# Editing a minibinder against a Chloroflexota response regulator

The target is a response regulator from Chloroflexota, possibly a single domain of it.

Target sequence: MAKILLVEDDALIRDLIAYRLQNHHFDVVAASDGKEGVLLAKSENPDLILMDMRMPIMDGWEATEQIKTWPPTATIPIIALTAQSAAIVGQREMSVSYDGYAQKPVEFKRLLTQIESLIQQRIVA

Starting binder: SDDLADYDVNVIIQGESGTTISAPVDTFSADVDGVEVSFTAGGISYSNPEVEIYDDDDDEIVLLVFASDDDGNTYRMALVLKKN

The predicted pose of the binder on its target:
């Protein structure tokens, strides 16, 4: 059972996405901000991370940079969850990049396809 | 109105403290446009909702709902309708 770390500060949306993922046979660990997301990425070693971009305390860009630049977690695929377009998300200068994007409101079937594809790519690598 | 017999329905309810609860929906009724949604969960009736379709695909429909119970308390919720 693949483990997904979900980093989302809206409690209802976080529990909704977790509920739907669990119904599709994923093990889900949830974080309410980017700092907790980084800590859980290290301690839980998830197979994939869903990262909300705008959060209090530590935003998704900062959290992604920390995860992707630390070798034990650097290979974990990250899908950005954002209300903004993919072009706006990609404009922030970072040393690393996301592996996928999902615009809110989330089209779950499409998100699920991305999750499965990225997890499979990591296993083969 | 869609017939609930084709769907398993669950609700995730965000309370006033910001915590959430999940429960199966006992009854559910919606008109064609989703404007009038009513349901019961955990023995509580909810009515007069503001409803938004959050996601709609072949297998699942998700509604974001802001509704009141009989005592006038208001809640933010997600209804998940999974086609059986």
């Amino acid at each position: 059972m693949a483990k997904i770390l979900l980093v989302e500060d809206d409690a209802l949306i976080r529990d909704l996405i977790a509920y739907r993922l669990q119904n599709h046979h994923f093990d889900v660990v949830a974080a309410s901000d980017g700092k907790e997301g980084v800590l859980l990425a290290k301690s839980e070693n998830p197979d994939l991370i869903l990262m909300d971009m705008r959060m209090p305390i530590m935003d998704g860009w900062e959290a992604t940079e920390q995860i992707k630049t630390w070798p034990p977690t650097a290979t974990i695929p990250i899908i950005a969850l954002t209300a903004q377009s993919a072009a706006i998300v990609g404009q922030r200068e970072m040393s690393v990049s996301y592996d996928g994007y999902a615009q809110k409101p989330v089209e779950f079937k499409r998100l699920l396809t991305q999750i499965e594809s990225l997890i499979q790519q990591r296993i083969v690598a | 109105s869609d017939d609930l017999a084709d769907y398993d329905v669950n609700v995730i309810i965000q309370g006033e403290s910001g915590t959430t609860i999940s429960a199966p929906v006992d009854t559910f009724s919606a008109d064609v446009d989703g404007v009038e949604v009513s349901f019961t969960a955990g023995g509580i009736s909810y009515s007069n909702p503001e409803v938004e379709i959050y996601d709609d695909d072949d297998d699942e429909i998700v509604l974001l709902v802001f509704a009141s119970d009989d005592d006038g308390n208001t809640y933010r919720m997600a209804l998940v309708l999974k086609k059986n």

All structures and binding changes here are computational predictions, not experimental observations.

## Met60 and Ile76

Problem: With the starting binder as the reference, what follows from methionine in place of Glu60 (strand 6) and isoleucine in place of Arg76 (strand 7)?

Solution: Predicted affinity decreases sharply, and the model cannot place the binder reliably. Both edits remove salt bridges, Glu60's with target Arg20 and Arg76's with target Asp10, which hydrophobic replacements cannot form.

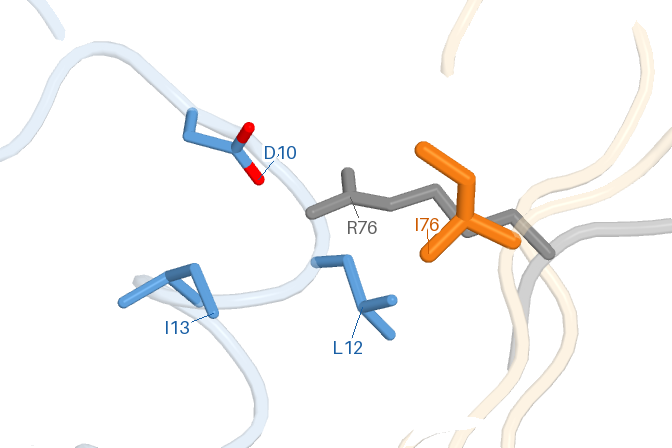
Isoleucine in place of Arg76 near target Asp10 and Leu12, with the old side chain gray, the new orange and target residues blue. Dashes in these pictures mark polar contacts in a single prediction; the discussion ignores those that don't recur across predictions.

## Lys54 and Ala64

Problem: How does the binder fare with lysine in place of Tyr54 (strand 5) and alanine in place of Leu64 (strand 6)?

Solution: It is far less likely to bind, by the model, and its position is uncertain. Tyr54 covers target Ile13, Leu16 and Pro105, while Leu64 also meets target Ile13. A charge and a tiny side chain probably suit this nonpolar patch poorly.

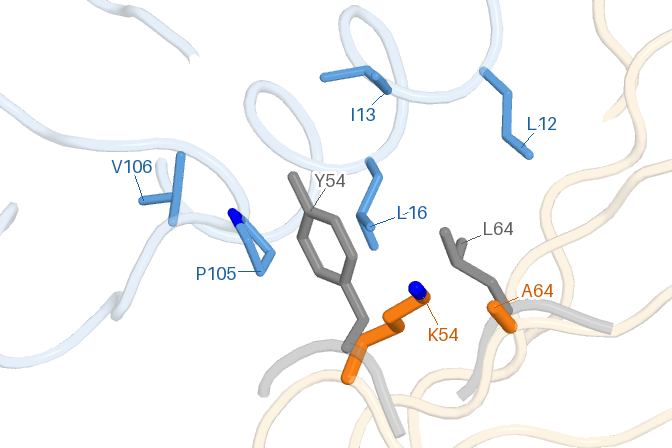
Lys54 and Ala64 near target Ile13, Leu16 and Pro105.

## Tyr64 and Glu78

Problem: What about tyrosine in place of Leu64 and glutamate in place of Ala78 (strand 7)?

Solution: Predicted affinity decreases greatly, with no dependable pose. Ala78 rests against target Leu12 and Leu16, where a carboxylate would be costly to bury. Tyrosine may also crowd target Ile13.

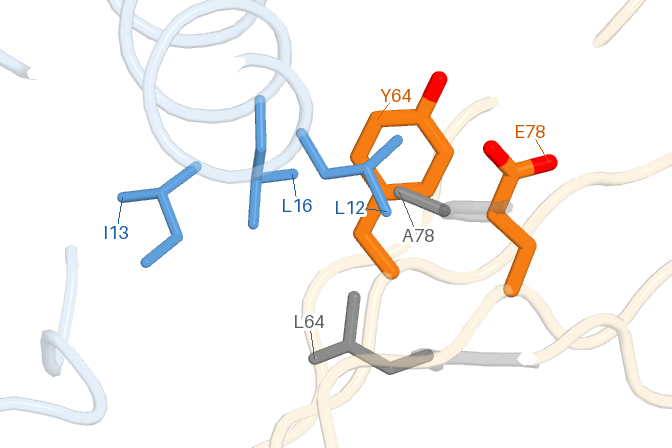
Tyr64 and Glu78 near target Leu12, Ile13 and Leu16.

## Tyr57 and Lys76

Problem: How does a candidate with tyrosine in place of Asp57 (strand 5) and lysine in place of Arg76 compare?

Solution: The model finds it much less likely to bind and settles on no arrangement. Asp57 lies against target Lys109. Lysine keeps Arg76's charge but may not reproduce its fit with target Asp10 and Leu12. Either edit could be responsible.

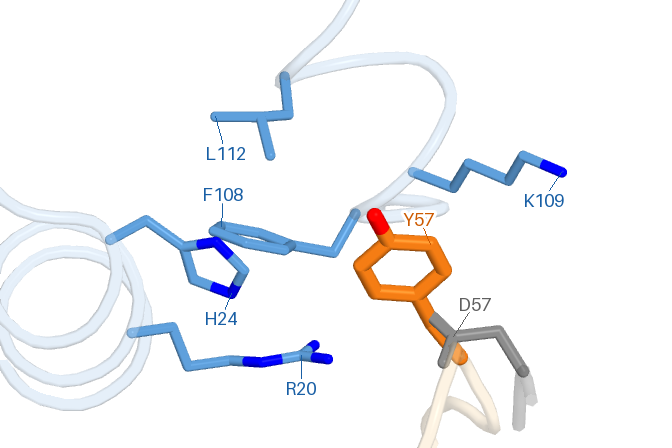
Tyrosine in place of Asp57 near target Arg20 and Lys109.

## Glu54 and Glu55

Problem: What happens on strand 5 with glutamate in place of both Tyr54 and Asp55?

Solution: Predicted affinity decreases. Glu54 still touches target Pro105 but loses target Ile13 and Leu16. Glu55 keeps the salt bridge with target Arg20 but loses the hydrogen bond to the backbone of target Phe108, perhaps because it is longer.

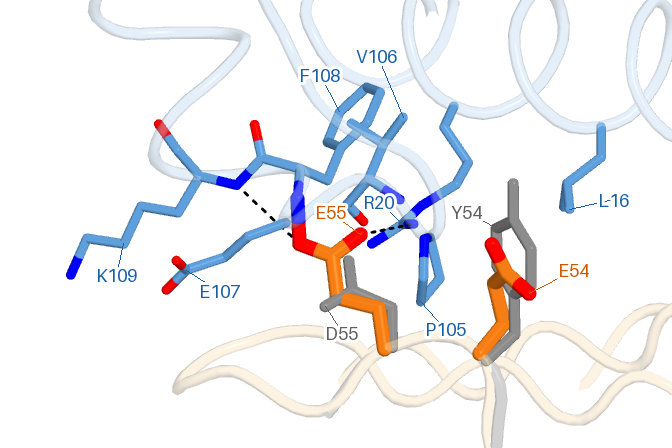
Glu54 and Glu55 near target Arg20, Pro105 and Phe108.

## Ala55 and Ala64

Problem: What is the effect of alanine in place of both Asp55 and Leu64?

Solution: Binding becomes far less likely, by the model, and the pose is unresolved. Alanine cannot supply Asp55's polar bonds to target Arg20 and Phe108, and probably falls short of target Ile13 from position 64.

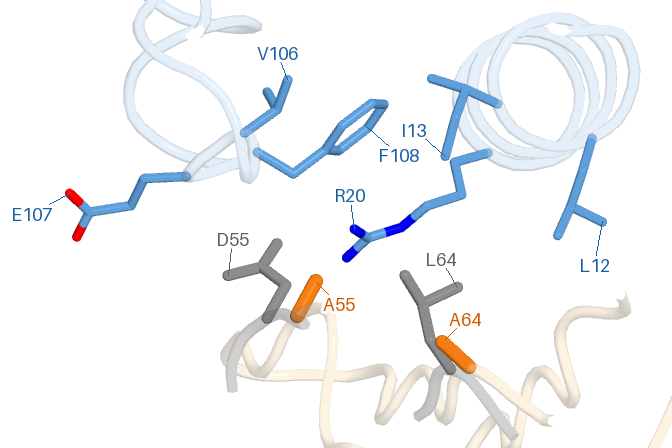
Ala55 and Ala64 near target Ile13, Arg20 and Phe108.

## Asp10 and Thr80

Problem: What comes of aspartate in place of the binder's Asn10 (strand 1) and threonine in place of Val80 (strand 7)?

Solution: The candidate is less likely to bind, by the model. Binder Asp10 keeps the hydrogen bond to target Tyr19 and Thr80 still touches it, but positions 10 and 12 stop packing against that ring. This loss seems to outweigh new packing of Asp55 and Glu60 against target Arg20.

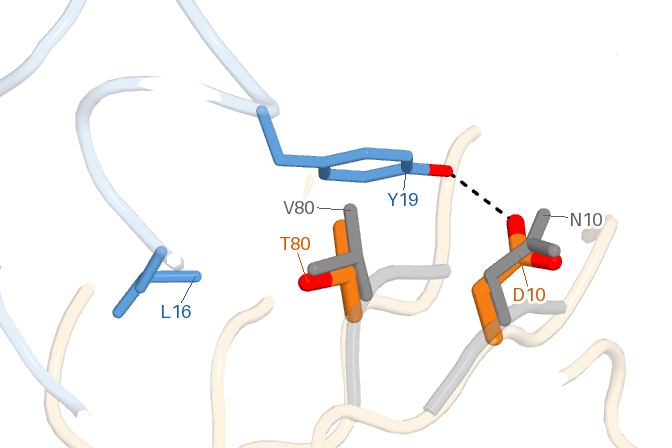
Binder Asp10 and Thr80 near target Leu16 and Tyr19.

## Thr55 and Lys60

Problem: How do threonine in place of Asp55 and lysine in place of Glu60 affect the binder?

Solution: Predicted affinity decreases steeply, leaving no trustworthy pose. Both original acids pair with target Arg20. The edits remove that pairing and add a positive charge that may repel the arginine.

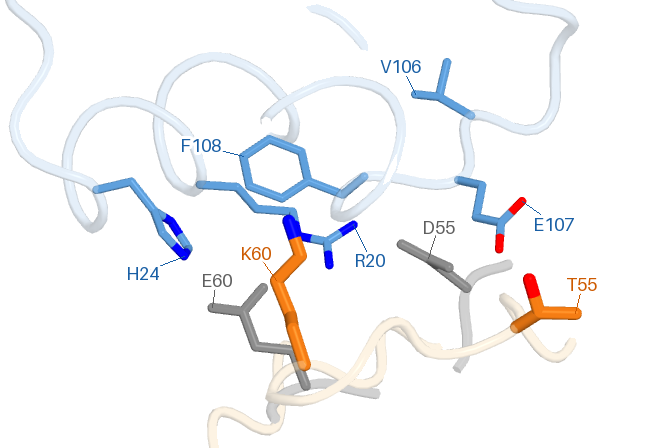
Thr55 and Lys60, laid onto the reference pose, near target Arg20 and Phe108.

## Phe55 and Tyr64

Problem: What results from phenylalanine in place of Asp55 and tyrosine in place of Leu64?

Solution: By the model, this candidate is less likely to bind, and its placement is doubtful. Phenylalanine cannot make Asp55's bonds to target Arg20 and Phe108, and tyrosine may fit target Ile13 less well than leucine does.

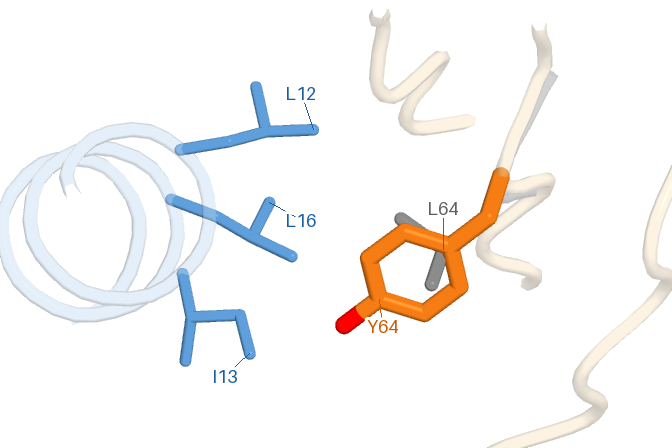
Tyrosine in place of Leu64 near target Ile13 and Leu16.

## Val41 and Asn57

Problem: What do valine in place of Ala41 (strand 4) and asparagine in place of Asp57 do?

Solution: Predicted affinity increases, and this candidate becomes the reference. Asn57 lies against target Lys109 as aspartate did, and Asp55 gains packing against target Arg20. Dropping a charge from this acidic stretch might help its neighbors settle. Position 41 has no lasting target contact either way, though an indirect effect is possible.

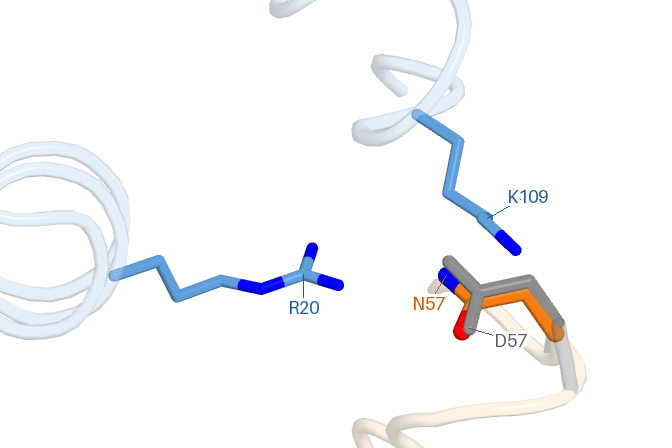
Asparagine in place of Asp57 near target Arg20 and Lys109.

## Tyr58 and Leu76

Problem: How does the reference respond to tyrosine in place of Asp58 (a loop residue) and leucine in place of Arg76?

Solution: It becomes much less likely to bind, by the model, with no reliable pose. Asp58 only grazes target Lys109 in the reference, so losing Arg76's salt bridge with target Asp10 is the likelier cause, though unproven.

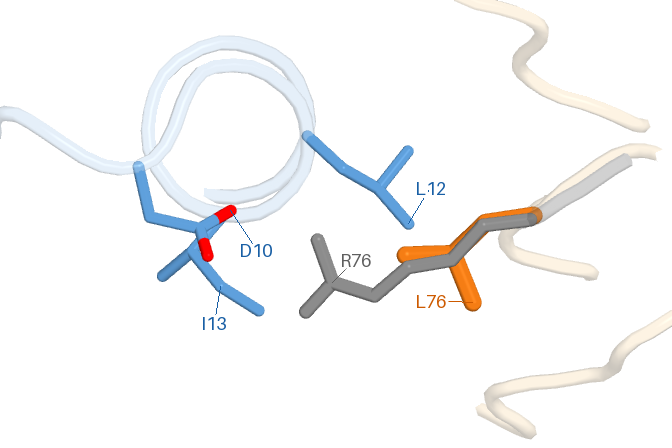
Leucine in place of Arg76 near target Asp10 and Leu12.

## His10 and Glu58

Problem: What changes with histidine in place of the binder's Asn10 and glutamate in place of Asp58?

Solution: The model rates binding more likely, so both edits enter the reference. His10 gives up the hydrogen bond to target Tyr19 but still packs against its ring. Glu58, presumably through its longer reach, turns a glancing contact with target Lys109 into a salt bridge.

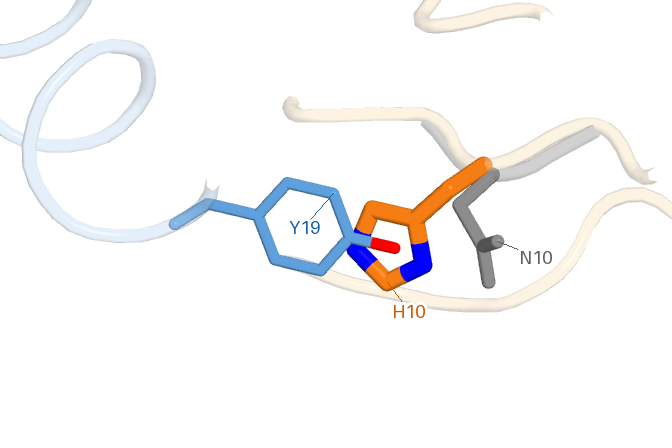
Histidine in place of binder Asn10 beside target Tyr19.

## Val77 and Ile78

Problem: What follows on strand 7 from valine in place of Met77 and isoleucine in place of Ala78?

Solution: Predicted affinity decreases. Position 77 still just brushes target Leu12, and Ile78 keeps alanine's contacts with target Leu12 and Leu16. However, Leu64 loses target Ile13 and Asp55 stops packing against target Arg20, suggesting that added bulk pushes the surfaces apart.

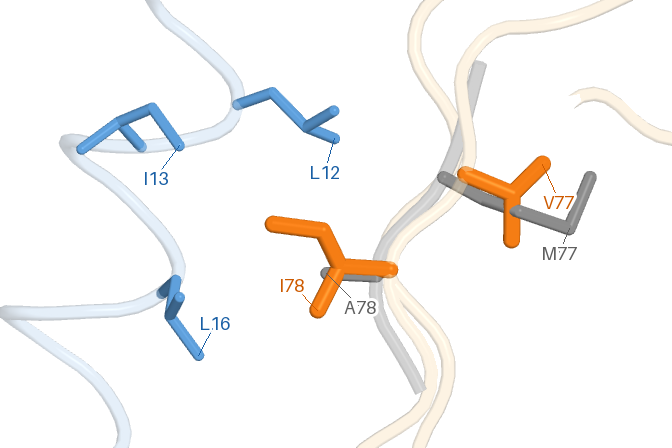
Val77 and Ile78 near target Leu12, Ile13 and Leu16.

## Glu14 and Ile49

Problem: How does the binder do with glutamate in place of Gln14 (strand 1) and isoleucine in place of Pro49 (strand 5)?

Solution: Predicted affinity increases, and both edits carry forward. The contacts do not explain this: Glu14 still meets target Leu12 but brings a like charge near target Asp10, and position 49 makes no consistent target contact. Replacing proline might steady the strand.

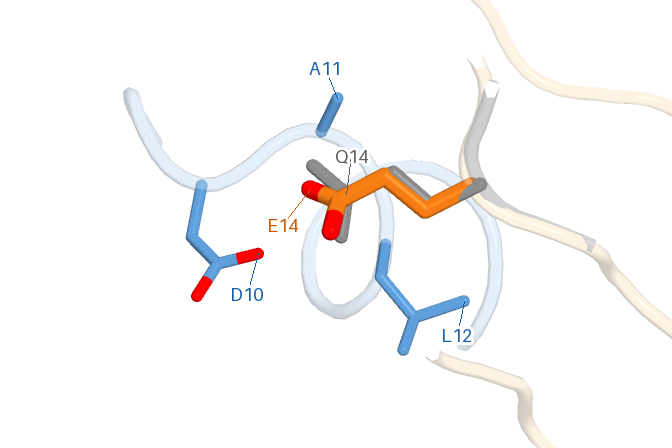
Glutamate in place of Gln14 near target Asp10 and Leu12.

## Leu54 and Arg58

Problem: What is the effect of leucine in place of Tyr54 and arginine in place of Glu58?

Solution: Predicted affinity is essentially unchanged, and the reference stays. Leu54 keeps only target Pro105, Leu64 loses target Ile13, and Arg58 gives up the salt bridge with target Lys109. Why these losses cost so little is unclear.

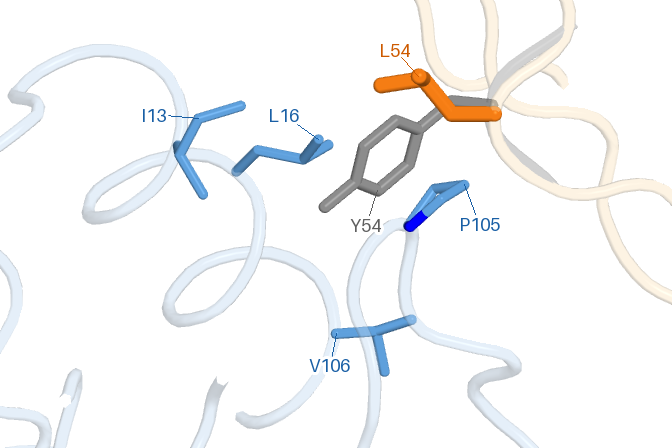
Leucine in place of Tyr54 near target Ile13, Leu16 and Pro105.

## Trp12 and Met62

Problem: What happens with tryptophan in place of Ile12 (strand 1) and methionine in place of Val62 (strand 6)?

Solution: The candidate is far less likely to bind, by the model. Trp12 keeps target Asp15 and Tyr19 but loses target Leu12 and Leu16, while Met62 adds target Tyr19 to valine's contacts with target Leu16 and Arg20. His10 and Asn57 lose their packing and Asp55 its hydrogen bond to the target backbone, as though the larger side chains shift the binder.

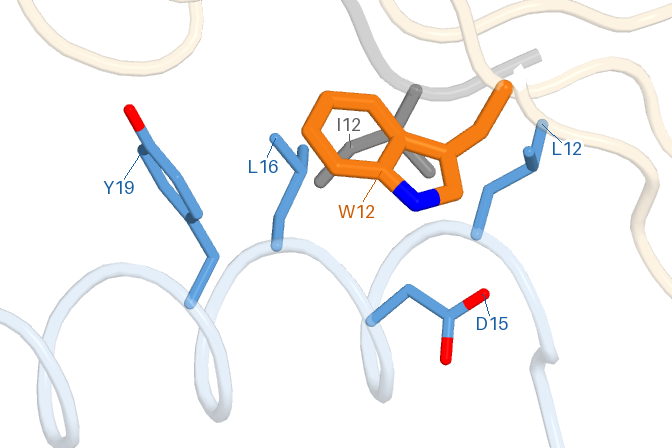
Tryptophan in place of Ile12 near target Leu12, Asp15, Leu16 and Tyr19.

## Gln12 and Leu20

Problem: What about glutamine in place of Ile12 and leucine in place of Thr20 (strand 2)?

Solution: A large decrease in affinity is predicted. Polar Gln12 retains only target Asp15, losing the target's Leu12, Leu16 and Tyr19. Leu20 lacks a hydroxyl for threonine's hydrogen bond to target Asp15, and no longer packs against that residue or target Ala11.

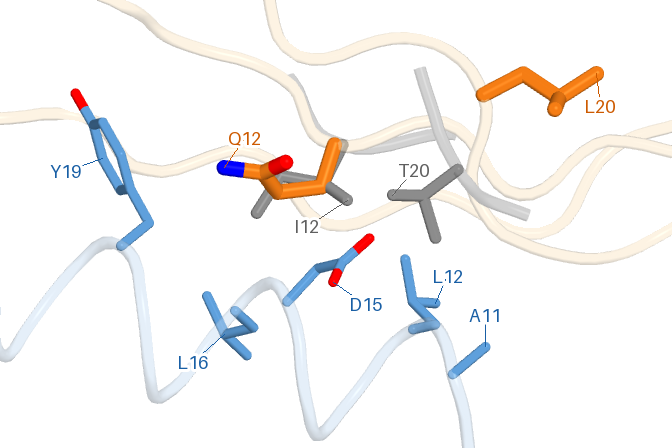
Gln12 and Leu20 near target Ala11, Asp15 and Tyr19.

## Gln60 and Tyr76

Problem: How do glutamine in place of Glu60 and tyrosine in place of Arg76 compare with the reference?

Solution: Binding is much less likely, by the model, and the pose is uncertain. Both replacements can hydrogen-bond, but neither has the charge for a salt bridge with target Arg20 or Asp10.

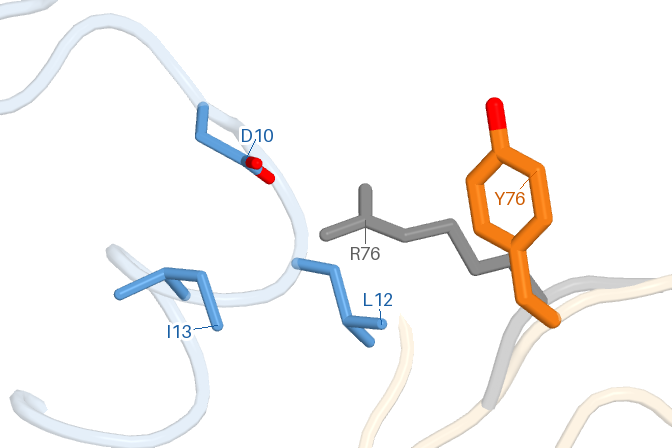
Tyrosine in place of Arg76, laid onto the reference pose, near target Asp10 and Leu12.

## What the target wants

The best design carries His10, Glu14, Val41, Ile49, Asn57 and Glu58. Its modelled interface is confident, and its predicted affinity is far above the starting binder's.

Final binder: SDDLADYDVHVIIEGESGTTISAPVDTFSADVDGVEVSFTVGGISYSNIEVEIYDDNEDEIVLLVFASDDDGNTYRMALVLKKN

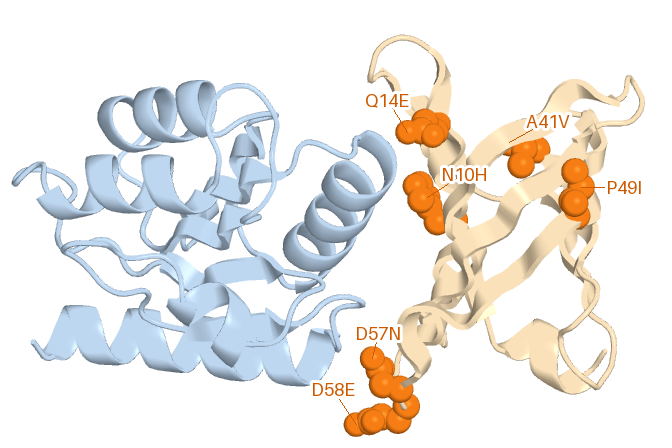
The final complex, with the target pale blue, the binder pale orange and changed side chains as orange spheres.

The predictions favor a close nonpolar fit over the target's helical Leu12, Ile13, Leu16 and Tyr19. The binder provides it with Ile12, Val62, Leu64, small Ala78 and Val80, plus the rings of His10 and Tyr54, although one candidate with Leu54 holds level.

Around that patch they favor matched polar partners: binder Arg76 for target Asp10, Thr20 for target Asp15, and Asp55 and Glu60 for target Arg20, with Asp55 also bonding to the backbone of target Phe108. Neutral Asn57 and acidic Glu58 and Asp59 meet target Lys109, where the Glu58 salt bridge appears dispensable.

Because every edit comes paired, individual effects remain inferences. Still, the predictions argue against replacing binder Ile12, Asp55, Glu60 or Arg76, adding charge over the nonpolar patch, shrinking Leu64, or adding bulk at positions 62, 64 and 78.